# Reading a nanobody's grip on a rhodanese domain, one mutation at a time

The target is a rhodanese domain-containing protein from Pseudomonadota; the chain shown may be one domain of it.

Target sequence: MIDEKTPQETWLQLKSDVNAILIDVRTPQEWDRIGYPDLLSLGKDVVRVSVQNIVGERNDKFVLDLKAAGIQPEQKLYFICRSGKRSLLAADLAQQAGFHNVINVTDGFEGPADQTGNTGTIAGWLAEKLPAIQPI

Starting nanobody, the first baseline, with both chains numbered straight along the sequence shown: EVQLVESGGGLVQPGGSLRLSCTTSTSLSDFKALGWYRQAPGKQRELVASIIGETKIKYADSMKGRFTISRDNARNTVFLEMNNLTTEDTAVYYCNAISPPTKYYSRSYWGQGTQVTVSS

Nothing here was measured in a lab: the structures are computed, and each effect is called from a structure prediction model's own score for the interface.

## Y104G with S108R

Does pairing Y104G with S108R, both in CDR3, leave binding unchanged?

Prediction: No, binding goes down, and by a wide margin. The baseline stays as it is. In it, the binder's Tyr104 lies across the target's Ser50, Gln52, Asn53, Arg58 and Asn59, and its backbone hydrogen-bonds to Ser50. The binder's Ser108 hydrogen-bonds to the target's Arg48. With both mutations, the model finds no placement it trusts, so there are no new contacts to read. Glycine has no side chain to cover that surface, and Arg108 would bring a positive charge towards the positive Arg48. Either could plausibly hurt, and this mutant can't say which does.

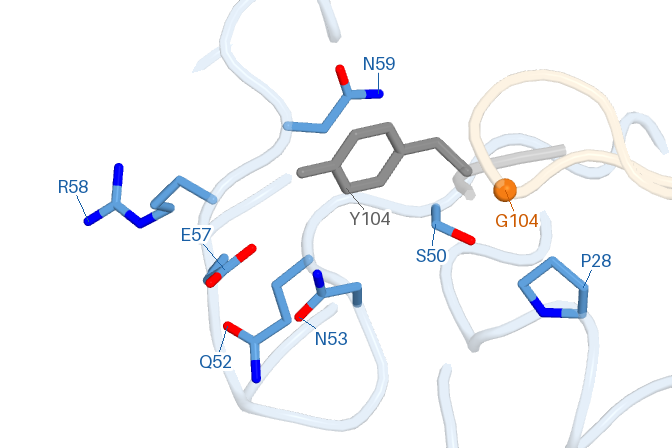
Close-up of Y104G, modelled on the earlier design's pose, with target residues Pro28, Ser50, Gln52, Asn53, Glu57, Arg58 and Asn59; the old side chain is gray, the new one orange and the target blue. In every panel, a dashed line is a polar contact in that particular model; the description keeps to bonds found in a majority of the models.

## S108I

Now position 108 by itself. Is the S108I variant a weaker or stronger partner for the target?

Prediction: Weaker, it appears, and by a lot. The baseline is kept. Ser108 in CDR3 gives the starting design a hydrogen bond to the target's Arg48. Isoleucine is nonpolar and can't make that bond, which may be part of the loss. The model has no trusted pose for this mutant either, so we can't see what Ile108 would touch instead. Since this is a single mutation, the predicted drop belongs to it, at least in this version of the binder.

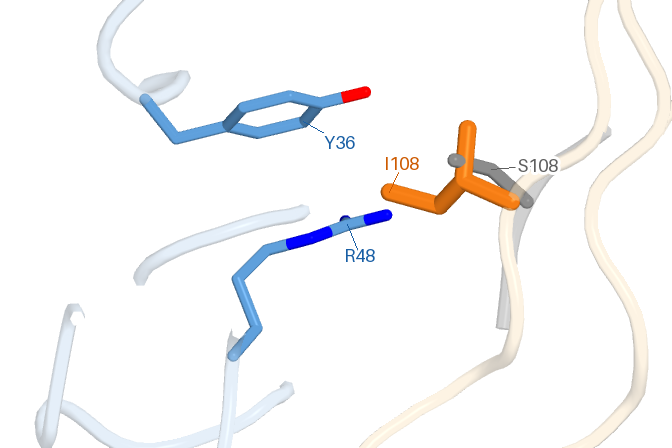
Close-up of S108I, modelled on the earlier design's pose, with target residues Tyr36 and Arg48.

## A33K with S50G

Should I expect A33K in CDR1, together with S50G in CDR2, to leave binding to the target intact, or change it?

Prediction: Change it, for the better. This mutant becomes the new baseline. Ala33 only rests against the target's Ile136. Lys33 keeps that contact, adds a salt bridge with the target's Asp32, and its side chain hydrogen-bonds to the backbone of Ile136. Position 50 goes from no steady contact to a light touch on Ile136.

Nearby, the binder's Tyr37 and Ile52 now pack against Ile136, and Lys58 hydrogen-bonds to the backbone of the target's Pro135. Leu47 loses a backbone hydrogen bond to Gln134, and Ile98 leaves Ile136. A positive side chain facing a negative one is a likely source of the gain, but S50G came along too, and its share is unknown.

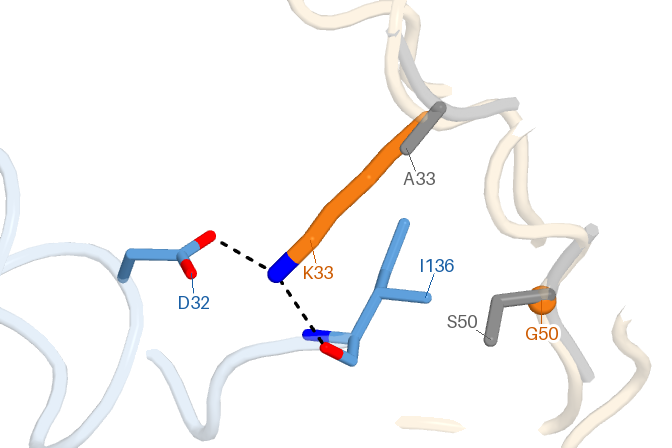
Close-up of A33K and S50G, with target residues Asp32 and Ile136.

## K103Q with S108I

S108I returns, this time in the new baseline and beside K103Q, also in CDR3. Could you be kind and say whether the binder now attaches to the target better than before?

Prediction: Yes, it attaches better, and this mutant is carried forward. Lys103 had a salt bridge with the target's Glu57 and packed on Asn53. Gln103 gives up the salt bridge and hydrogen-bonds to Asn53. At 108, the serine's hydrogen bond to Arg48 is replaced by isoleucine packing on the target's Tyr36 and Arg48. Tyr104 also gains a side-chain hydrogen bond to the backbone of Glu57, and Arg45 now packs on Ile133.

So the same S108I goes with a large predicted loss in one setting and a gain in another. The background differs and so does residue 103, and the contacts don't tell us which matters. The lesson is that a mutation's effect can depend on its surroundings.

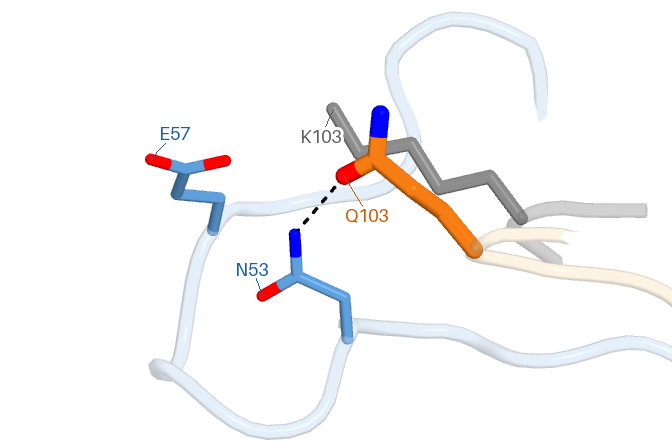
Close-up of K103Q, with target residues Asn53 and Glu57.

## D30S

Suppose D30S, in CDR1, were present. Would this binder become a poorer binder of the target?

Prediction: No, about as good as before. The baseline doesn't change. Asp30 has no steady contact with the target, and neither does Ser30. Swapping a charged side chain for a small polar one probably matters little where nothing on the target is close enough to notice.

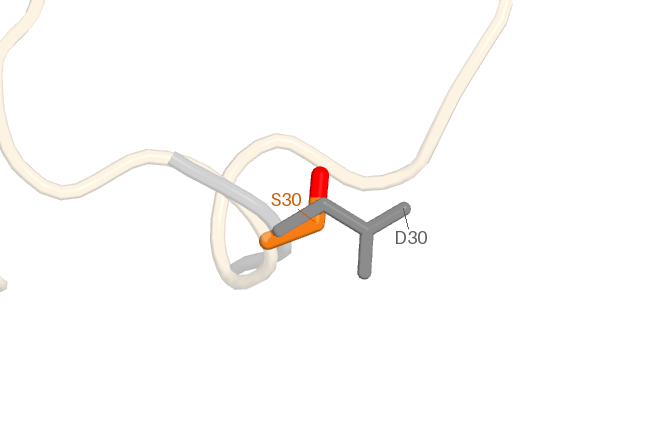
Close-up of D30S, with no target residue close enough to be drawn.

## K33L with Y105K

Would you expect K33L in CDR1, combined with Y105K in CDR3, to loosen this binder's hold on the target?

Prediction: Yes, it loosens, and severely. The baseline stands. There, Lys33 has a salt bridge with the target's Asp32, side-chain hydrogen bonds to the backbones of Asp32 and Ile136, and packing on Ile136. Tyr105 only grazes Pro28 and Trp31. The mutant gets no reliable pose. Leucine could still offer a greasy surface to Ile136, but it has no charge for Asp32, which is a plausible reason for the loss. Y105K may contribute as well, and the two aren't separated.

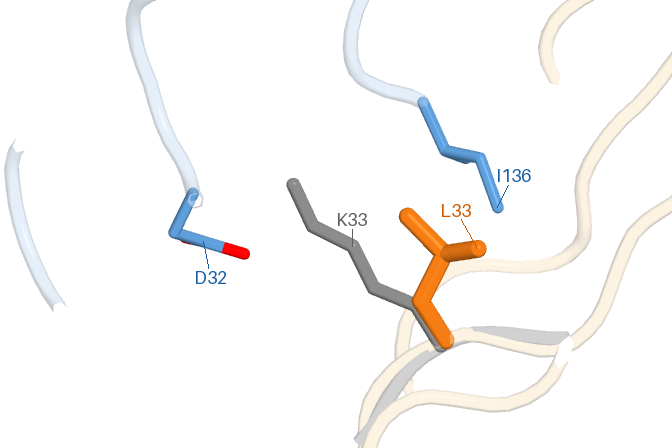
Close-up of K33L, modelled on the earlier design's pose, with target residues Asp32 and Ile136.

## I57T

Does I57T, in CDR2, leave binding unchanged?

Prediction: Yes, unchanged, near enough. The baseline remains. Ile57 makes no steady contact with the target, and Thr57 makes none either. As with D30S, a side chain away from the interface probably has little say in the predicted hold, even when its polarity changes.

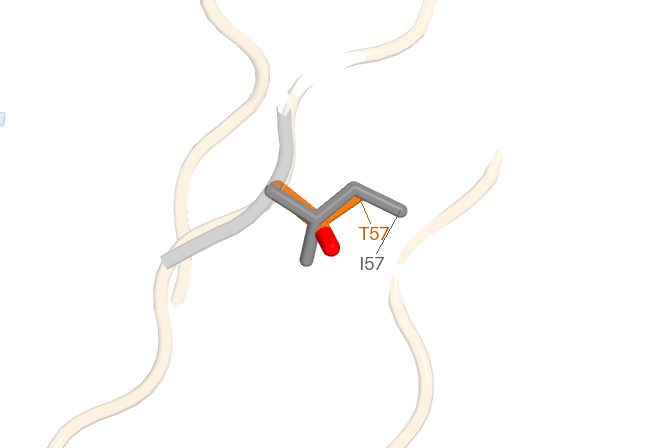
Close-up of I57T, with no target residue close enough to be drawn.

## K58F with Y104L

Is the variant with K58F in CDR2 and Y104L in CDR3 a weaker or stronger partner for the target?

Prediction: Weaker, it appears, and far weaker. The baseline is kept. Its Lys58 packs on the target's Ile136. Its Tyr104 covers Ser50, Gln52, Asn53, Arg58 and Asn59, holds Ser50 through its backbone, and uses its side chain to hydrogen-bond to the backbones of Glu57 and Arg58. No dependable pose comes back for the mutant. Leucine is nonpolar and lacks both the ring and the hydroxyl of tyrosine, so it can't replace those side-chain bonds. That may explain much of the fall, though K58F could share the blame.

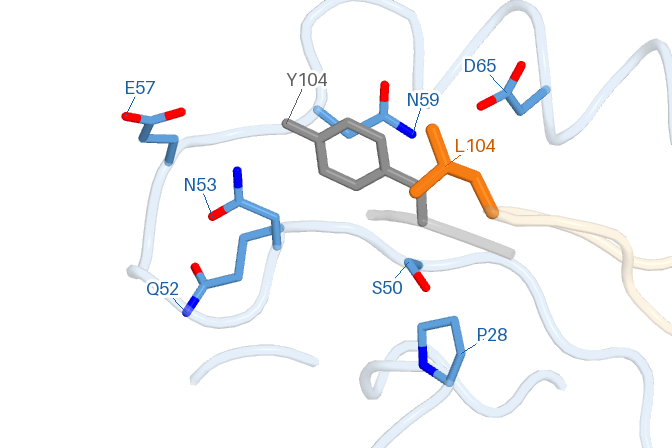
Close-up of Y104L, with target residues Pro28, Ser50, Gln52, Asn53, Glu57, Asn59 and Asp65.

## Y104R with Y105H

Should I expect Y104R and Y105H, neighbors in CDR3, to leave binding to the target intact, or change it?

Prediction: Change it, for the worse, and by a large step. The baseline holds its place. This time the new contacts are visible. Arg104 forms a salt bridge with the target's Asp65, but it also sits near Lys61, another positive charge. It packs on Asn59 and Lys61, while the tyrosine's contacts with Ser50, Gln52, Asn53, Glu57 and Arg58 are gone. Gln103 loses its hydrogen bond to Asn53 too. His105 brushes only Pro28, where Tyr105 also grazed Trp31. One new salt bridge seems not to repay the lost aromatic contacts, though the two mutations were made together.

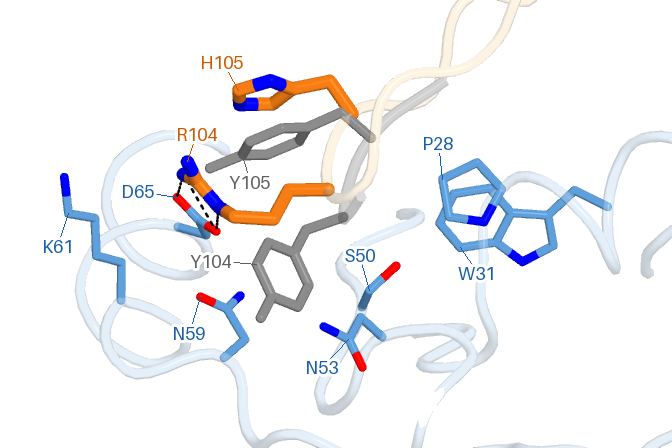
Close-up of Y104R and Y105H, with target residues Pro28, Trp31, Ser50, Asn53, Asn59, Lys61 and Asp65.

## G35V

Could you be kind and say whether after G35V, in CDR1, the binder attaches to the target better than before?

Prediction: Yes, it attaches better, and Val35 joins the baseline. The direct contact hardly explains it: Gly35 lightly touches the target's Ile136, and so does Val35. Elsewhere, Thr102 gains a backbone hydrogen bond to the target's Gln29, while Tyr37 stops packing on Ile136 and Tyr104 stops packing on Ser50. The predicted gain belongs to this single mutation, but the contacts don't show its cause.

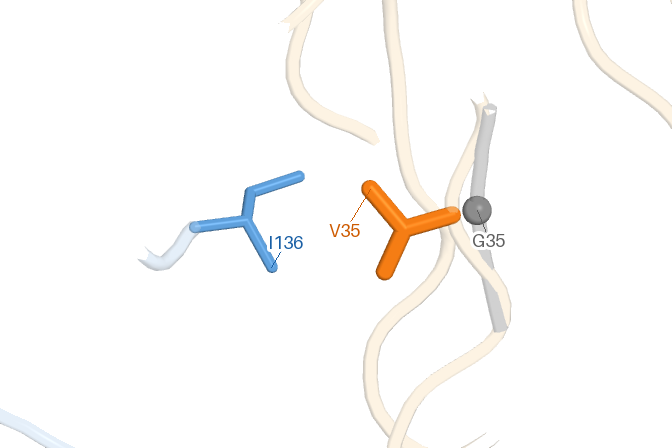
Close-up of G35V, with target residue Ile136.

## G50D with T102Y

Suppose G50D in CDR2 and T102Y in CDR3 were present. Would this binder become a poorer binder of the target?

Prediction: Yes, a poorer one, by a wide margin. The baseline is untouched. Gly50 lightly touches the target's Ile136, and Thr102 hydrogen-bonds to Gln29 through its backbone. The mutant has no pose we can rely on. Aspartate would put a negative charge near a greasy isoleucine, a poor match on general grounds, and tyrosine is much bulkier than threonine. Which of them does the harm is left open.

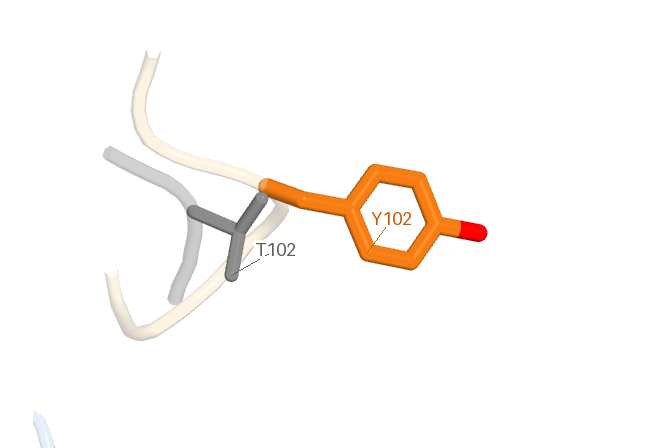
Close-up of T102Y, modelled on the earlier design's pose, with no target residue close enough to be drawn.

## K33G with S106K

Here a lysine leaves CDR1 and another appears in CDR3. Would you expect K33G with S106K to loosen this binder's hold on the target?

Prediction: Yes, it loosens, and greatly. The baseline stays. Gly33 has no steady contact, so the salt bridge with the target's Asp32 and the bonds and packing at Ile136 all go. Lys106 does form its own salt bridge with Asp32 and packs on Trp31 and Asp32, but it leaves Pro28. Lys32 loses its salt bridge with Asp32, and Gln44 its hydrogen bond to the backbone of Lys129. Val35 and Tyr104 pick up contacts with Ile136 and Ser50, evidently not enough. A positive charge supplied from position 106 doesn't appear to stand in for Lys33.

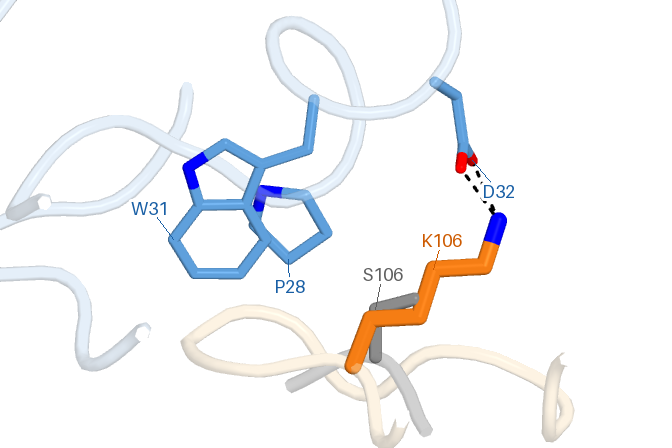
Close-up of S106K, with target residues Pro28, Trp31 and Asp32.

## Q103E with S106T

Does Q103E with S106T, both in CDR3, leave binding unchanged?

Prediction: Yes, unchanged, or close to it. The baseline is kept. Glu103 still hydrogen-bonds to the target's Asn53 and now packs on it, but its negative charge lies near the negative Glu57. These effects may roughly cancel. Thr106 packs on Pro28 and Trp31 just as Ser106 does, and Pro101 adds contacts with Gln29 and Asp32.

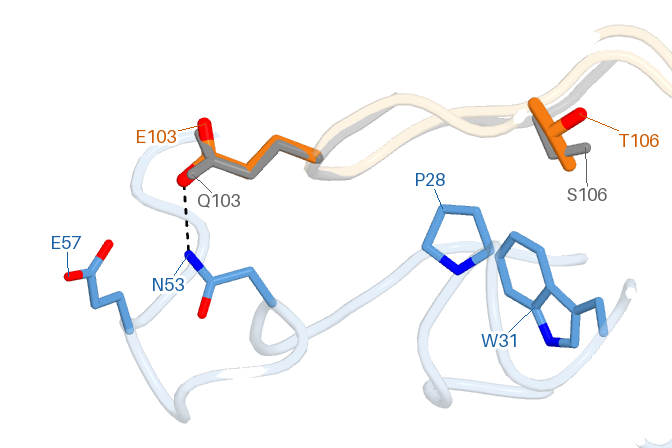
Close-up of Q103E and S106T, with target residues Pro28, Trp31, Asn53 and Glu57.

## Q103E with Y104W

Q103E again, now beside Y104W. Is this variant a weaker or stronger partner for the target?

Prediction: Apparently neither. The baseline doesn't move. Glu103 behaves as it did before, bonded to the target's Asn53 and close to Glu57. Trp104 keeps the packing on Gln52, Asn53, Arg58 and Asn59, but loses the backbone hydrogen bond to Ser50 and the side-chain bonds to the backbones of Glu57 and Arg58. A large aromatic side chain still covers the same patch, which may be why the predicted hold survives.

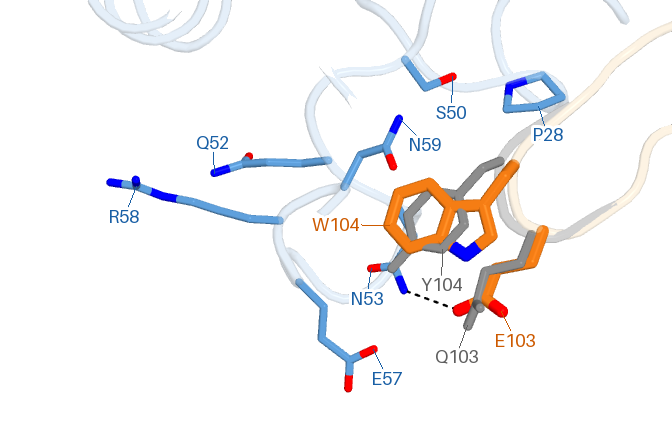
Close-up of Y104W and Q103E, with target residues Pro28, Ser50, Gln52, Asn53, Glu57, Arg58 and Asn59.

## K33W with Y104V

Should I expect K33W in CDR1 and Y104V in CDR3 to leave binding to the target intact, or change it?

Prediction: Change it, for the worse, and by a great deal. The baseline remains. Both positions are busy ones: Lys33 at the target's Asp32 and Ile136, Tyr104 across the stretch from Ser50 to Asn59. The model offers no firm pose for the mutant. Tryptophan has no positive charge for Asp32, and valine is small and not aromatic, so both swaps discard something that looked useful. Their separate costs can't be told apart.

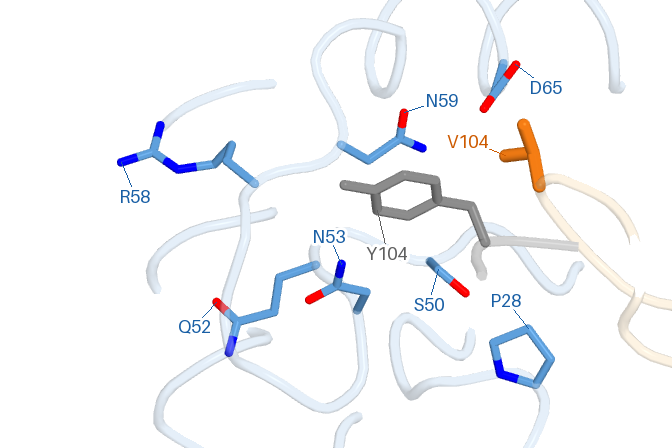
Close-up of Y104V, modelled on the earlier design's pose, with target residues Pro28, Ser50, Gln52, Asn53, Arg58, Asn59 and Asp65.

## I52F

Could you be kind and say whether after I52F, in CDR2, the binder attaches to the target better than before?

Prediction: No, it attaches less well; the drop is plain but not among the largest. The baseline stands. Ile52 packs on the target's Ile136, and so does Phe52. Val35 gains packing on Ile136 and Tyr104 on Ser50, while Thr102 loses its backbone hydrogen bond to Gln29. Phenylalanine's larger ring may fit less comfortably here, but the contacts alone don't settle it.

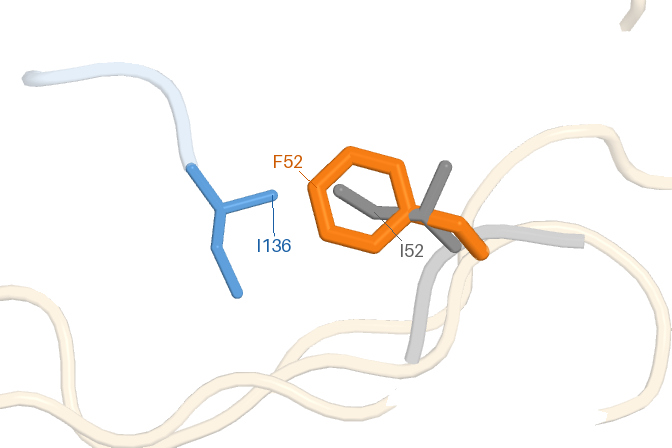
Close-up of I52F, with target residue Ile136.

## The best design

The overall best is the baseline left standing, which carries A33K, G35V, S50G, K103Q and S108I. It is predicted to bind far better than the starting nanobody, and its modelled interface is confident.

Best design: EVQLVESGGGLVQPGGSLRLSCTTSTSLSDFKKLVWYRQAPGKQRELVAGIIGETKIKYADSMKGRFTISRDNARNTVFLEMNNLTTEDTAVYYCNAISPPTQYYSRIYWGQGTQVTVSS

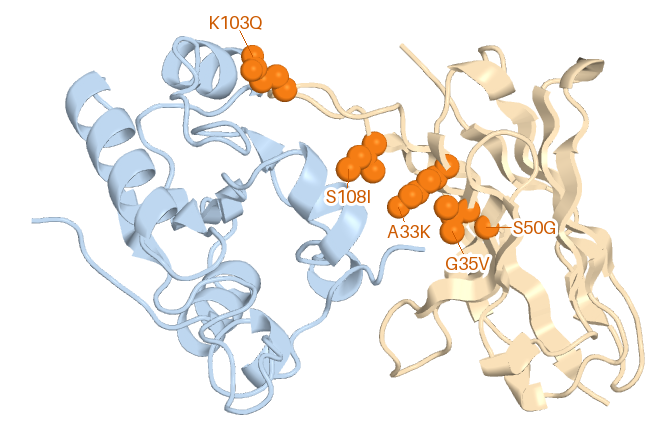
The whole final complex, with the target pale blue, the binder pale orange, and the side chains that differ from the start as orange spheres.

## What this target wants from a binder

At position 33, the predictions favor lysine, which answers the target's Asp32 and reaches Ile136. Leucine, glycine and tryptophan there all came with large predicted losses, though always alongside a second mutation.

At 104, they favor a large aromatic side chain over the target's Gln52, Asn53, Arg58 and Asn59. Tyrosine serves, and tryptophan held level when paired with Q103E. Glycine, leucine, arginine and valine all appeared in much weaker mutants, again never alone.

Around Ile136, the predictions favor isoleucine over phenylalanine at 52 and valine over glycine at 35. Glycine at 50 sits in the best design, and aspartate there is a doubtful choice. At 103, glutamine and glutamate look interchangeable in the pairs tried. At 106, a small serine or threonine suits Pro28 and Trp31, while lysine failed alongside K33G. At 108, isoleucine suits Tyr36 and Arg48 in the final setting, but not in the original one.

Positions 30 and 57 touch nothing and appear free to vary. What the predictions warn against is stripping the charge from 33 or the aromatic ring from 104, and trusting a new salt bridge to make up for either.